# Reading the interface of a minibinder for a wheat DJ-1/PfpI protein

The starting design is a 69-residue minibinder whose long first strand pairs with a strand of its target, extending a β-sheet. Its helix rests beside that pairing, and side chains from its third and fourth strands meet a nonpolar patch on the target. That target is a DJ-1/PfpI domain-containing protein from durum wheat, possibly just one domain of it.

Target sequence: MEFALALVEQLYGKEKVEQIAKPMLVRYECGYSMKEVNSVEWHCSGTPKVLLPLANGIEEMEAIILVDALRRAKADVVVASIEGGVEITARYGTRIVADVMLGEAADRAPFDLIIVPGGMPGAKTLGGCEQLVALLKKQAEANRPYGAIGAATAHVLEPHGLLKVRADREGDDVRIHGRAAHGR

Starting binder: MTITTSTYEVTYDGKDYDADVFKNSDGEILFFILKEAGGPPEDAILGIPDPELDTLEDQVFLKLFLINN

Predicted structure:
């Protein structure tokens, strides 16, 4: 790092070096620490298969970020619509075309991970989808990981007994659930 | 193949966060979720691993830095 910053100073001057170095200096000064407090391992054969269900009114950034990250990590992500067609309209108006309808996605079970995006009213609609809830209950029974973000925790997981408290927090929390989350 | 979900307690500039981290069997970070402890769910932040950063600590730190600056 010091060598690269010296080169930047020679080419672009001291002001540019300070712009590049600022985040690293802040880390040193801000008392940053990170400690692992829990870890759960799950075994899957081959390429991890992930279900991401969508409804009208889900949070589009959460859905898009999850698809991008998981596919870049070489997971087989199945984006499934619970609506009457593969196109959904997200909370802020973004139109998203799912890969399949949920009914067809269910034929590809079991999944190594099911993760449910947040956003309202999408999370409420997802929580009312009996087929999705059945998939999540099977995931929990098989001790395979599932999770939800934001409002989906409260509207999809909690009402159906799928939320196991990892900590005593009030309100809607982000949850990643697996074998440890079920208290087994 | 193994999938790992790990929870971390994180302190940044006097604030406490929880980080939930999802990894594949090669130890590659798939994504992580950050939330200030005691904060509302709407404040939860989904993080994408930056391939230019080698460690989980750097991934989480950079995300918290960008959010707070």
């Amino acid at each position: 790092m010091e060598f690269a910053l010296a080169l930047v100073e020679q080419l672009y001057g001291k002001e540019k070096v300070e712009q590049i170095a600022k985040p690293m200096l802040v880390r040193y000064e801000c008392g940053y620490s990170m400690k692992e407090v829990n870890s759960v391992e799950w075994h899957c054969s081959g390429t991890p298969k992930v279900l991401l269900p969508l409804a009208n009114g889900i949070e589009e950034m959460e859905a898009i970020i999850l698809v991008d990250a998981l596919r870049r990590a070489k997971a087989d992500v199945v984006v499934a619509s619970i609506e009457g067609g593969v196109e959904i309209t997200a909370r802020y108006g973004t139109r998203i075309v799912a890969d399949v309808m949920l009914g067809e996605a269910a034929d590809r079970a079991p999944f190594d991970l099911i993760i449910v995006p947040g956003g309202m009213p999408g999370a409420k609609t997802l929580g009312g989808c009996e087929q999705l809830v059945a998939l999540l209950k099977k995931q929990a029974e098989a001790n395979r990981p599932y999770g939800a973000i934001g409002a989906a925790t409260a509207h999809v997981l909690e009402p159906h007994g799928l939320l196991k408290v990892r900590a005593d927090r009030e309100g809607d929390d982000v949850r990643i659930h697996g074998r440890a989350a079920h208290g087994r | 193949m193994t999938i790992t979900t790990s929870t971390y307690e994180v302190t940044y500039d006097g604030k406490d966060y929880d980080a939930d981290v999802f990894k594949n069997s090669d130890g590659e970070i798939l994504f992580f979720i950050l939330k200030e402890a005691g904060g509302p769910p709407e404040d939860a932040i989904l993080g994408i691993p930056d391939p230019e950063l080698d460690t989980l600590e750097d991934q989480v730190f950079l995300k918290l830095f960008l959010i707070n600056n």

Every structure and binding effect described here is predicted by computation, not measured. Mutations are always in the binder, and each mutant is compared with the parent, meaning the best design so far.

## The binder's helix and the loop before it

The binder's Ile48 rests on target Ile65, while its Glu57 touches target Met34 and makes a backbone hydrogen bond with target Tyr32. Do I48L and E57H affect binding?

They don't appear to in the prediction, and the parent stays. Leu48 and His57 keep the same contacts, probably because leucine resembles isoleucine in size and a backbone bond depends little on the side chain.

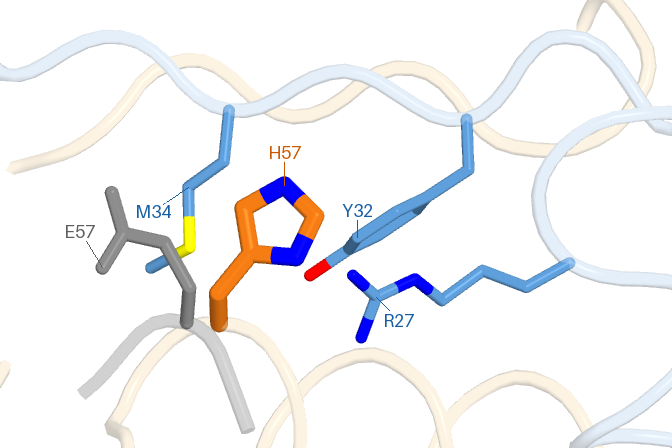
E57H near target Arg27, Tyr32 and Met34, with the old side chain gray, the new one orange and target residues blue. Each close-up shows one of several predicted models, with close polar atoms joined by dashes; some don't hold up in repeat predictions, and the text doesn't count them.

The binder's Asp58 forms a salt bridge with target Arg27. Is D58E worth synthesizing for tighter binding?

Probably not; predicted binding is about the same, and the mutation is left behind. The longer Glu58 only grazes Arg27, which suggests that this salt bridge contributes little.

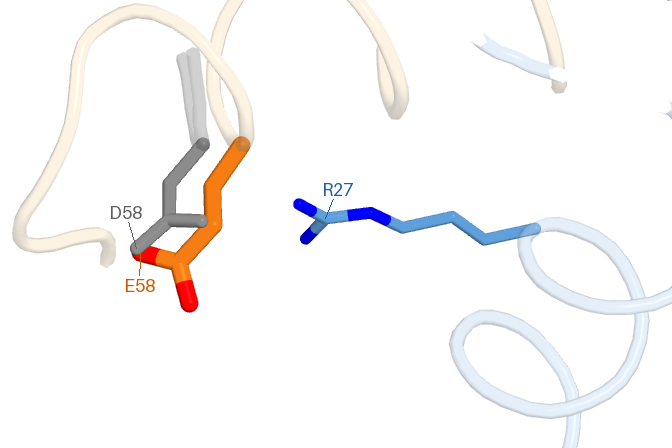
D58E beside target Arg27.

## The first strand and the target's helical surfaces

In the binder, Thr11 pairs through its backbone with target Ser33, Leu30 touches target Ala73, and Pro41 skims target Gly150. How does a mutant with T11E, L30M and P41Y compare with the parent?

It is predicted to outperform it, and becomes the new parent. Glu11 keeps the pairing, Met30 adds target Leu70, and Tyr41 spreads over target Thr153, Ala154, Glu158, Leu163 and Arg175. Covering more surface with a broad ring is a plausible benefit, but the three mutations cannot be credited separately.

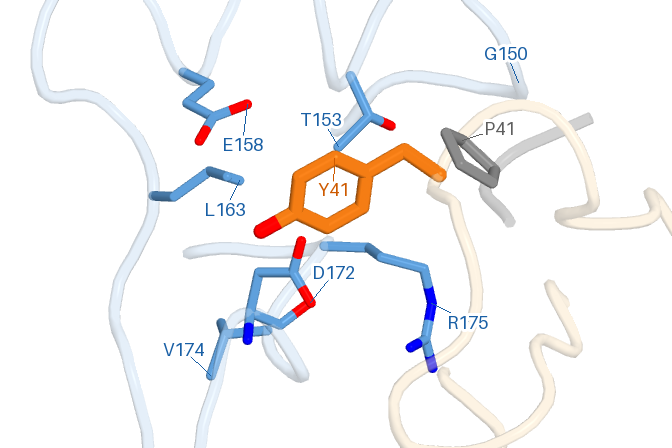
P41Y among target Gly150, Thr153, Glu158, Leu163 and Arg175.

The binder's Thr5 pairs with target Val40, its Asp20 forms a salt bridge with target Arg175, and its Val60 leans on target Met34. Would T5L, D20L and V60W make a stronger or weaker binder?

Much weaker, by prediction, so all three are dropped. No reliable bound structure emerges. Losing a charge or crowding Met34 with tryptophan could be responsible, but there are no contacts to check.

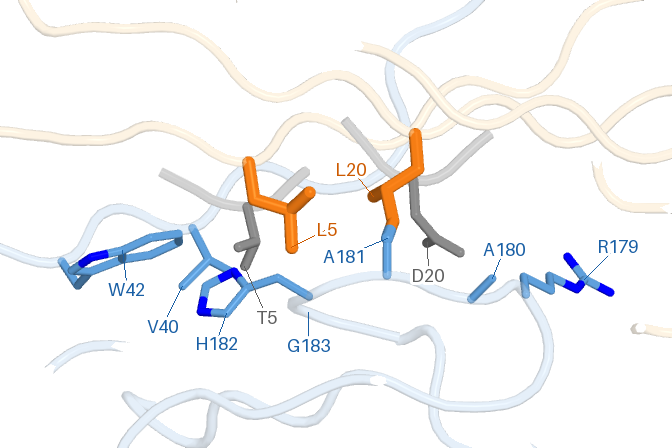
T5L and D20L, with target Val40, Trp42 and Arg179 through Gly183.

The binder's Ile48 still sits against target Ile65. Does I48F affect binding?

It seems to: predicted binding weakens sharply, and isoleucine stays. Phe48 still touches Ile65, so the contacts alone don't explain the loss. Since leucine was tolerated earlier, the site may accept a medium aliphatic chain but lack room for a rigid ring.

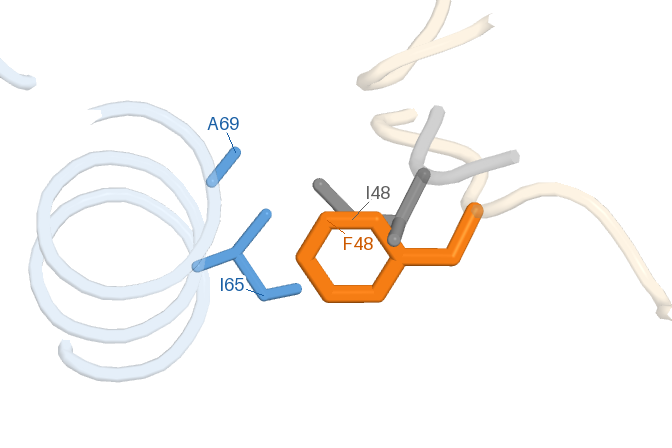
I48F beside target Ile65 and Ala69.

The binder's Lys35 has no stable partner, and its Leu46 nestles against target Ile65, Leu66 and Ile149. Is the K35F and L46F mutant worth making?

No, it is predicted to bind more weakly, and the parent is kept. Phe35 finds no lasting contact, while Phe46 adds target Glu62 to leucine's partners. The ring may fit awkwardly there, or the loss may come from removing the lysine.

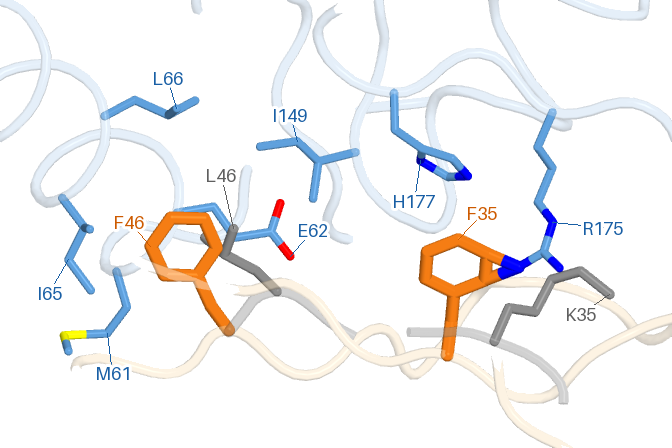
L46F and K35F, with target Glu62, Ile65, Leu66, Ile149, Arg175 and His177.

The binder's Val10 lies on target Tyr32 and Met34, and its Asp13 touches target Cys30 and pairs with Gly31. Its Glu57 also meets Tyr32 and Met34. How do V10P, D13E and E57P fare against the parent?

They are expected to underperform it by a wide margin and are discarded. The model cannot place this binder with confidence. Proline lacks a backbone NH and restricts the chain's shape, so prolines in the paired strand and the helix are the likeliest causes.

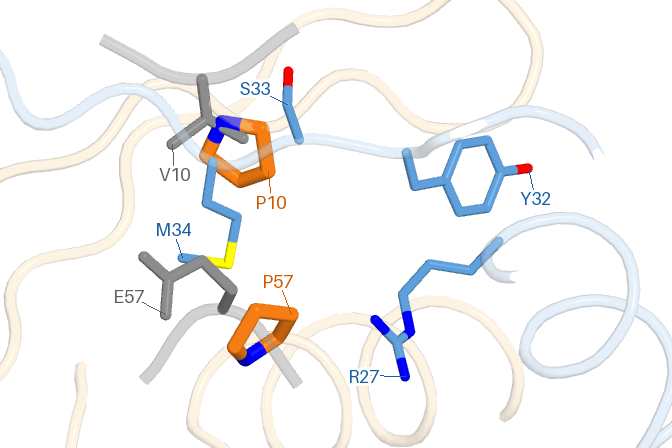
E57P and V10P near target Arg27, Tyr32, Ser33 and Met34.

Return to the binder's Leu46, against target Ile65, Leu66 and Ile149. Would you call L46M stronger or weaker?

Far stronger in the prediction, and this mutant becomes the parent. Met46 keeps those partners and reaches target Glu62. Phe46 reached it too, so that contact is unlikely to be the whole explanation. Methionine's slim, flexible chain may follow the surface better than a branched chain or a ring.

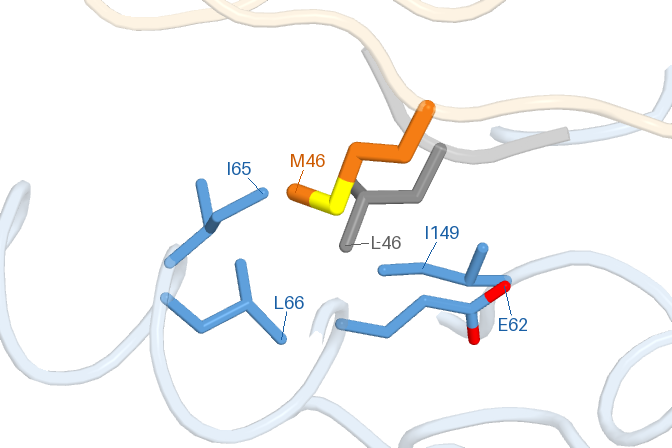
L46M among target Glu62, Ile65, Leu66 and Ile149.

## Aromatic and nonpolar contacts

The binder's Tyr8 covers target Met34, Lys35 and Glu36, hydrogen bonding to the last. Its Tyr41 touches target Thr153, Ala154, Leu163 and Asp173, and its Asp58 meets target Met24 and Arg27. Do Y8D, Y41F and D58T affect binding?

They seem to: predicted binding falls steeply, and none is kept. No trustworthy complex is found. Y8D is a natural suspect, since it replaces a ring with a short acid beside the target's acidic Glu36, but the other two may contribute.

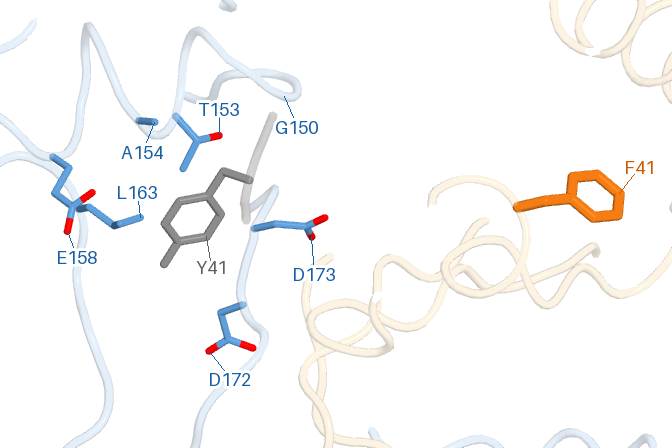
Y41F laid onto the parent's pose, near target Thr153, Ala154, Leu163 and Asp173.

The binder's Asp18 brushes target Arg169, its Met46 lies on the patch around target Ile65, and its Val60 touches target Met34. Are D18E, M46W and V60M worth synthesizing together?

No, the mutant is predicted to bind much worse, so the parent stands. Glu18 gains a salt bridge with target Arg175, and Trp46 and Met60 retain their predecessors' partners. The contacts offer little explanation, though both rings tried at position 46 appear in losing mutants, hinting at limited space.

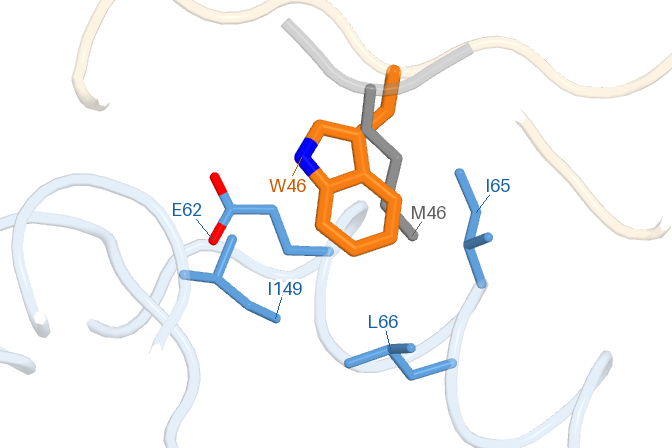
M46W against target Glu62, Ile65, Leu66 and Ile149.

The binder's Thr5 pairs with target Val40, and its Phe31 rests on target Ile65, Leu66 and Ala69. How does the T5V and F31W mutant measure up?

It outperforms the parent in the prediction, and both mutations are carried forward. Val5 preserves the backbone pairing, while Trp31 contacts target Leu66, Ala69 and Leu70. Valine suits strands, and the larger ring may cover this nonpolar helix face better; either could supply the gain.

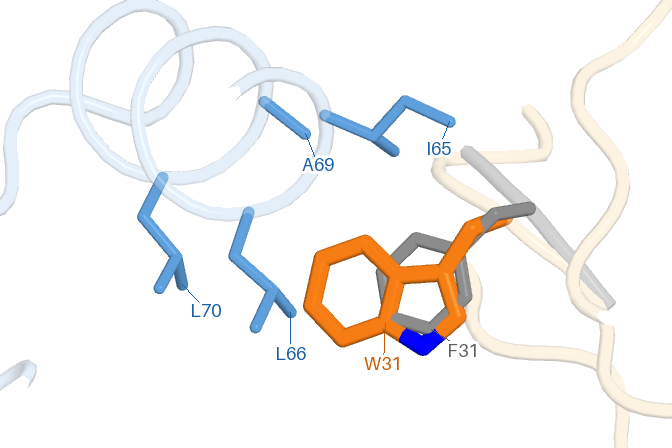
F31W against target Ile65, Leu66, Ala69 and Leu70.

## The paired strand and the helix beside it

The binder's Thr7 pairs with target Val37 and Asn38 and leans on the valine, while its Asp50 has no regular partner. Do T7N and D50H give a stronger or weaker binder?

Neither; predicted binding is comparable, and the parent remains. Asn7 keeps the pairing and trades packing on Val37 for packing and a hydrogen bond with Asn38, perhaps an even exchange. His50 only brushes target Met1 and Leu5.

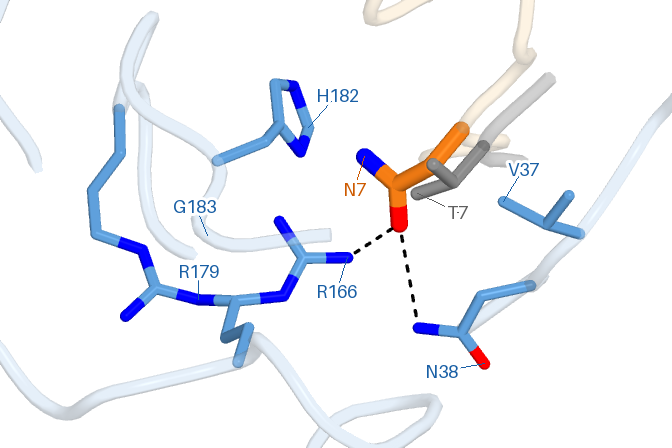
T7N near target Val37, Asn38 and Arg179.

The binder's Tyr8 lies along target Met34 to Glu36, and its Val10 touches target Tyr32 and Met34. Do Y8F and V10K affect binding?

They seem to: modelled binding is much weaker, and both are dropped. Phe8 keeps its packing but loses the hydrogen bond to Glu36, and Lys10 loses Tyr32. Next door, the binder's Glu11 unpairs from target Ser33, and its Tyr12 leaves target Cys30 and Tyr32. A charge in this nonpolar cluster may loosen the strand's end, though the missing hydroxyl could also matter.

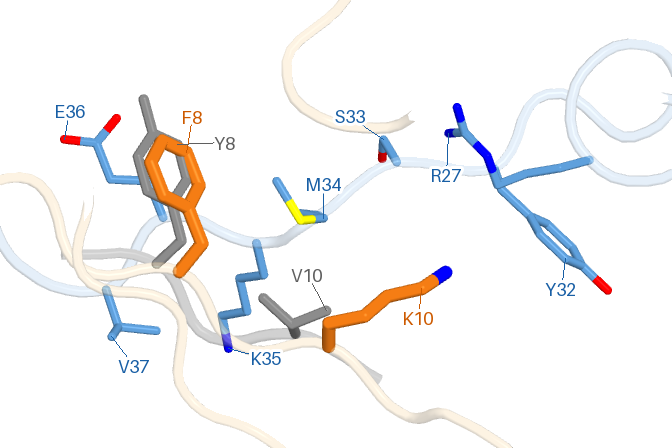
Y8F and V10K along target Tyr32 through Val37.

The binder's Asp50 makes no lasting contact, its Val60 touches target Met34, and its Leu64 grazes target Tyr32. Is a mutant with D50S, V60I and L64E worth making?

No, its computed binding is far weaker, and it is set aside. Ile60 still meets Met34, while Ser50 and Glu64 hold on to nothing, and the binder's Phe61 loses target Cys30. These modest changes hardly explain the drop, though glutamate may unsettle the helix's nonpolar face.

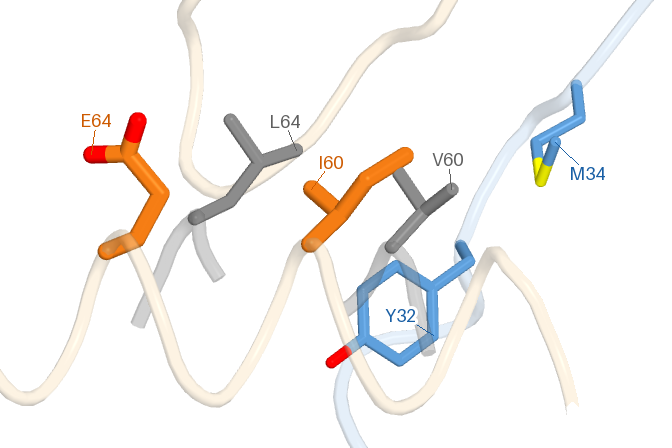
V60I and L64E near target Tyr32 and Met34.

## Loops, charges and the start of the chain

The binder's Tyr41 covers target Thr153, Ala154 and Leu163, and its Glu52 has no stable partner. Its Phe61 lies against target Arg27, Cys30 and Tyr32. How do Y41S, E52D and F61H compare with the parent?

They are predicted to underperform it badly and are not kept. Ser41 reaches only Thr153, and Asp52 skims target Met1. His61 keeps Tyr32 and adds target Met24, but gives up Arg27 and Cys30. Reduced nonpolar coverage at two sites is a likely cause.

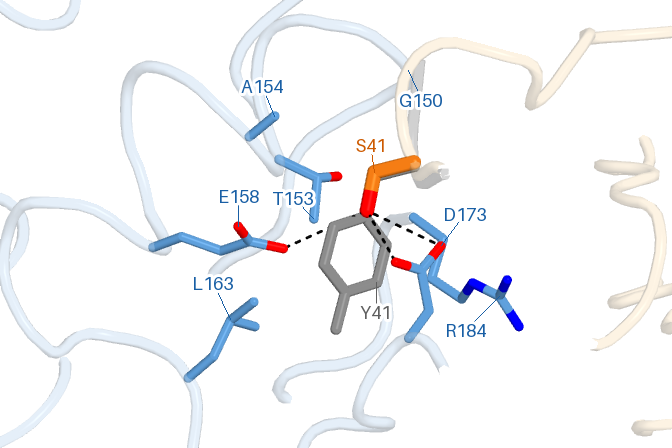
Y41S near target Thr153, Ala154 and Leu163.

The binder's Lys35 now sits close to target Arg184, another positive charge. Would K35D be stronger or weaker?

Much weaker, according to the prediction, so lysine stays. Asp35 forms a salt bridge with target Arg179, which makes the loss hard to explain from contacts. Aspartate is poor in strands and may also repel the binder's Asp18 and Asp20, which engage that same arginine.

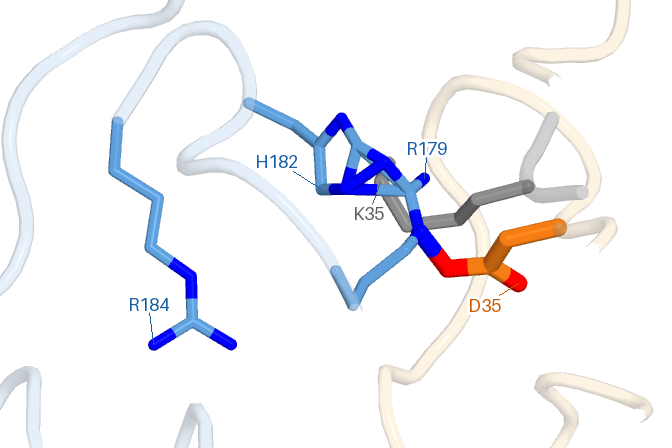
K35D near target Arg179, His182 and Arg184.

The binder's Met1 pairs with target Cys44 and touches Trp42, Pro48, Ala73 and Ala75. Its Tyr41 lies by target Ala154, and its Phe61 by target Tyr32. Do M1S, Y41S and F61D affect binding?

They seem to: predicted binding weakens greatly, and the parent is retained. The binder shifts, and Ser41 leaves tyrosine's patch. Ser1 keeps the pairing and hydrogen bonds to target Gly46, while Asp61 forms a salt bridge with target Arg27. These polar bonds apparently cannot replace three large packing side chains.

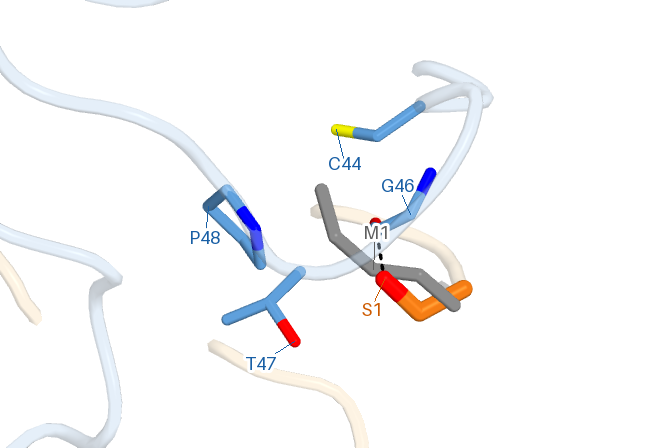
M1S with the old binder laid onto the new pose, near target Cys44, Gly46, Thr47 and Pro48.

The binder's Ser6 hydrogen bonds to target Ser39, its Thr7 pairs with target Val37 and Asn38, and its Glu42 touches target Ala151. Are S6N, T7R and E42D worth synthesizing?

No, the mutant is expected to bind much worse and is discarded. Its position on the target is too uncertain to read. Altering two neighbors in the paired strand may disturb it, although asparagine was tolerated at position 7 and no single mutation can be blamed.

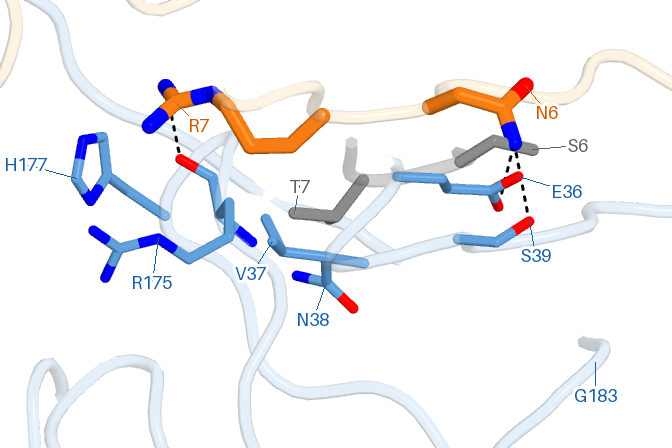
T7R and S6N near target Glu36, Val37, Asn38 and Ser39.

## The whole interface

The best design carries T5V, T11E, L30M, F31W, P41Y and L46M. It is predicted to bind far better than the start, with a confidently modelled interface.

Final binder: MTITVSTYEVEYDGKDYDADVFKNSDGEIMWFILKEAGGPYEDAIMGIPDPELDTLEDQVFLKLFLINN

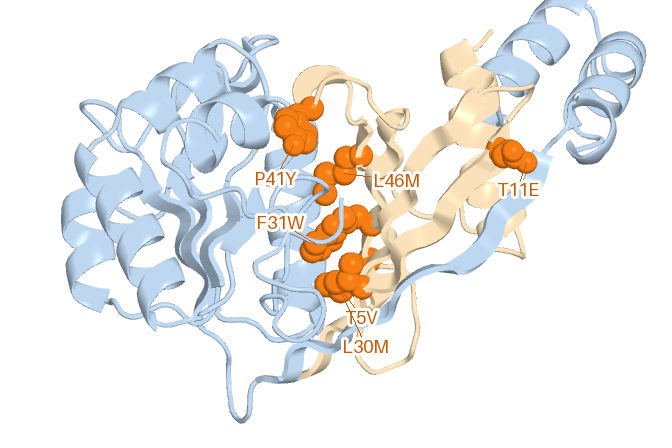
The final complex, with the target pale blue, the binder pale orange and side chains that differ from the start as orange spheres.

The predictions favor a binder whose residues 1 to 13 pair along the target from Cys44 back to Gly31. They favor keeping the binder's Met1 at one end, and its Tyr8, Val10 and Phe61 around target Tyr32 and Met34 at the other, although those positions were changed only in combinations.

On the target's Ile65, Leu66 and Ile149, the clearest preference is flexible methionine at binder position 46, with a medium aliphatic chain at 48. Met30 and Trp31 over target Ala69 and Leu70, and Tyr41 over target Thr153, Ala154 and Leu163, also belong to the favored design, though each arrived with other mutations.

The predictions argue against a ring at binder position 48 and aspartate at 35. Less directly, they disfavor rings at 46, proline in the paired strand or helix, and small or charged replacements for large packing residues. On this target, they reward well-fitted nonpolar contact and intact strand pairing more consistently than added salt bridges.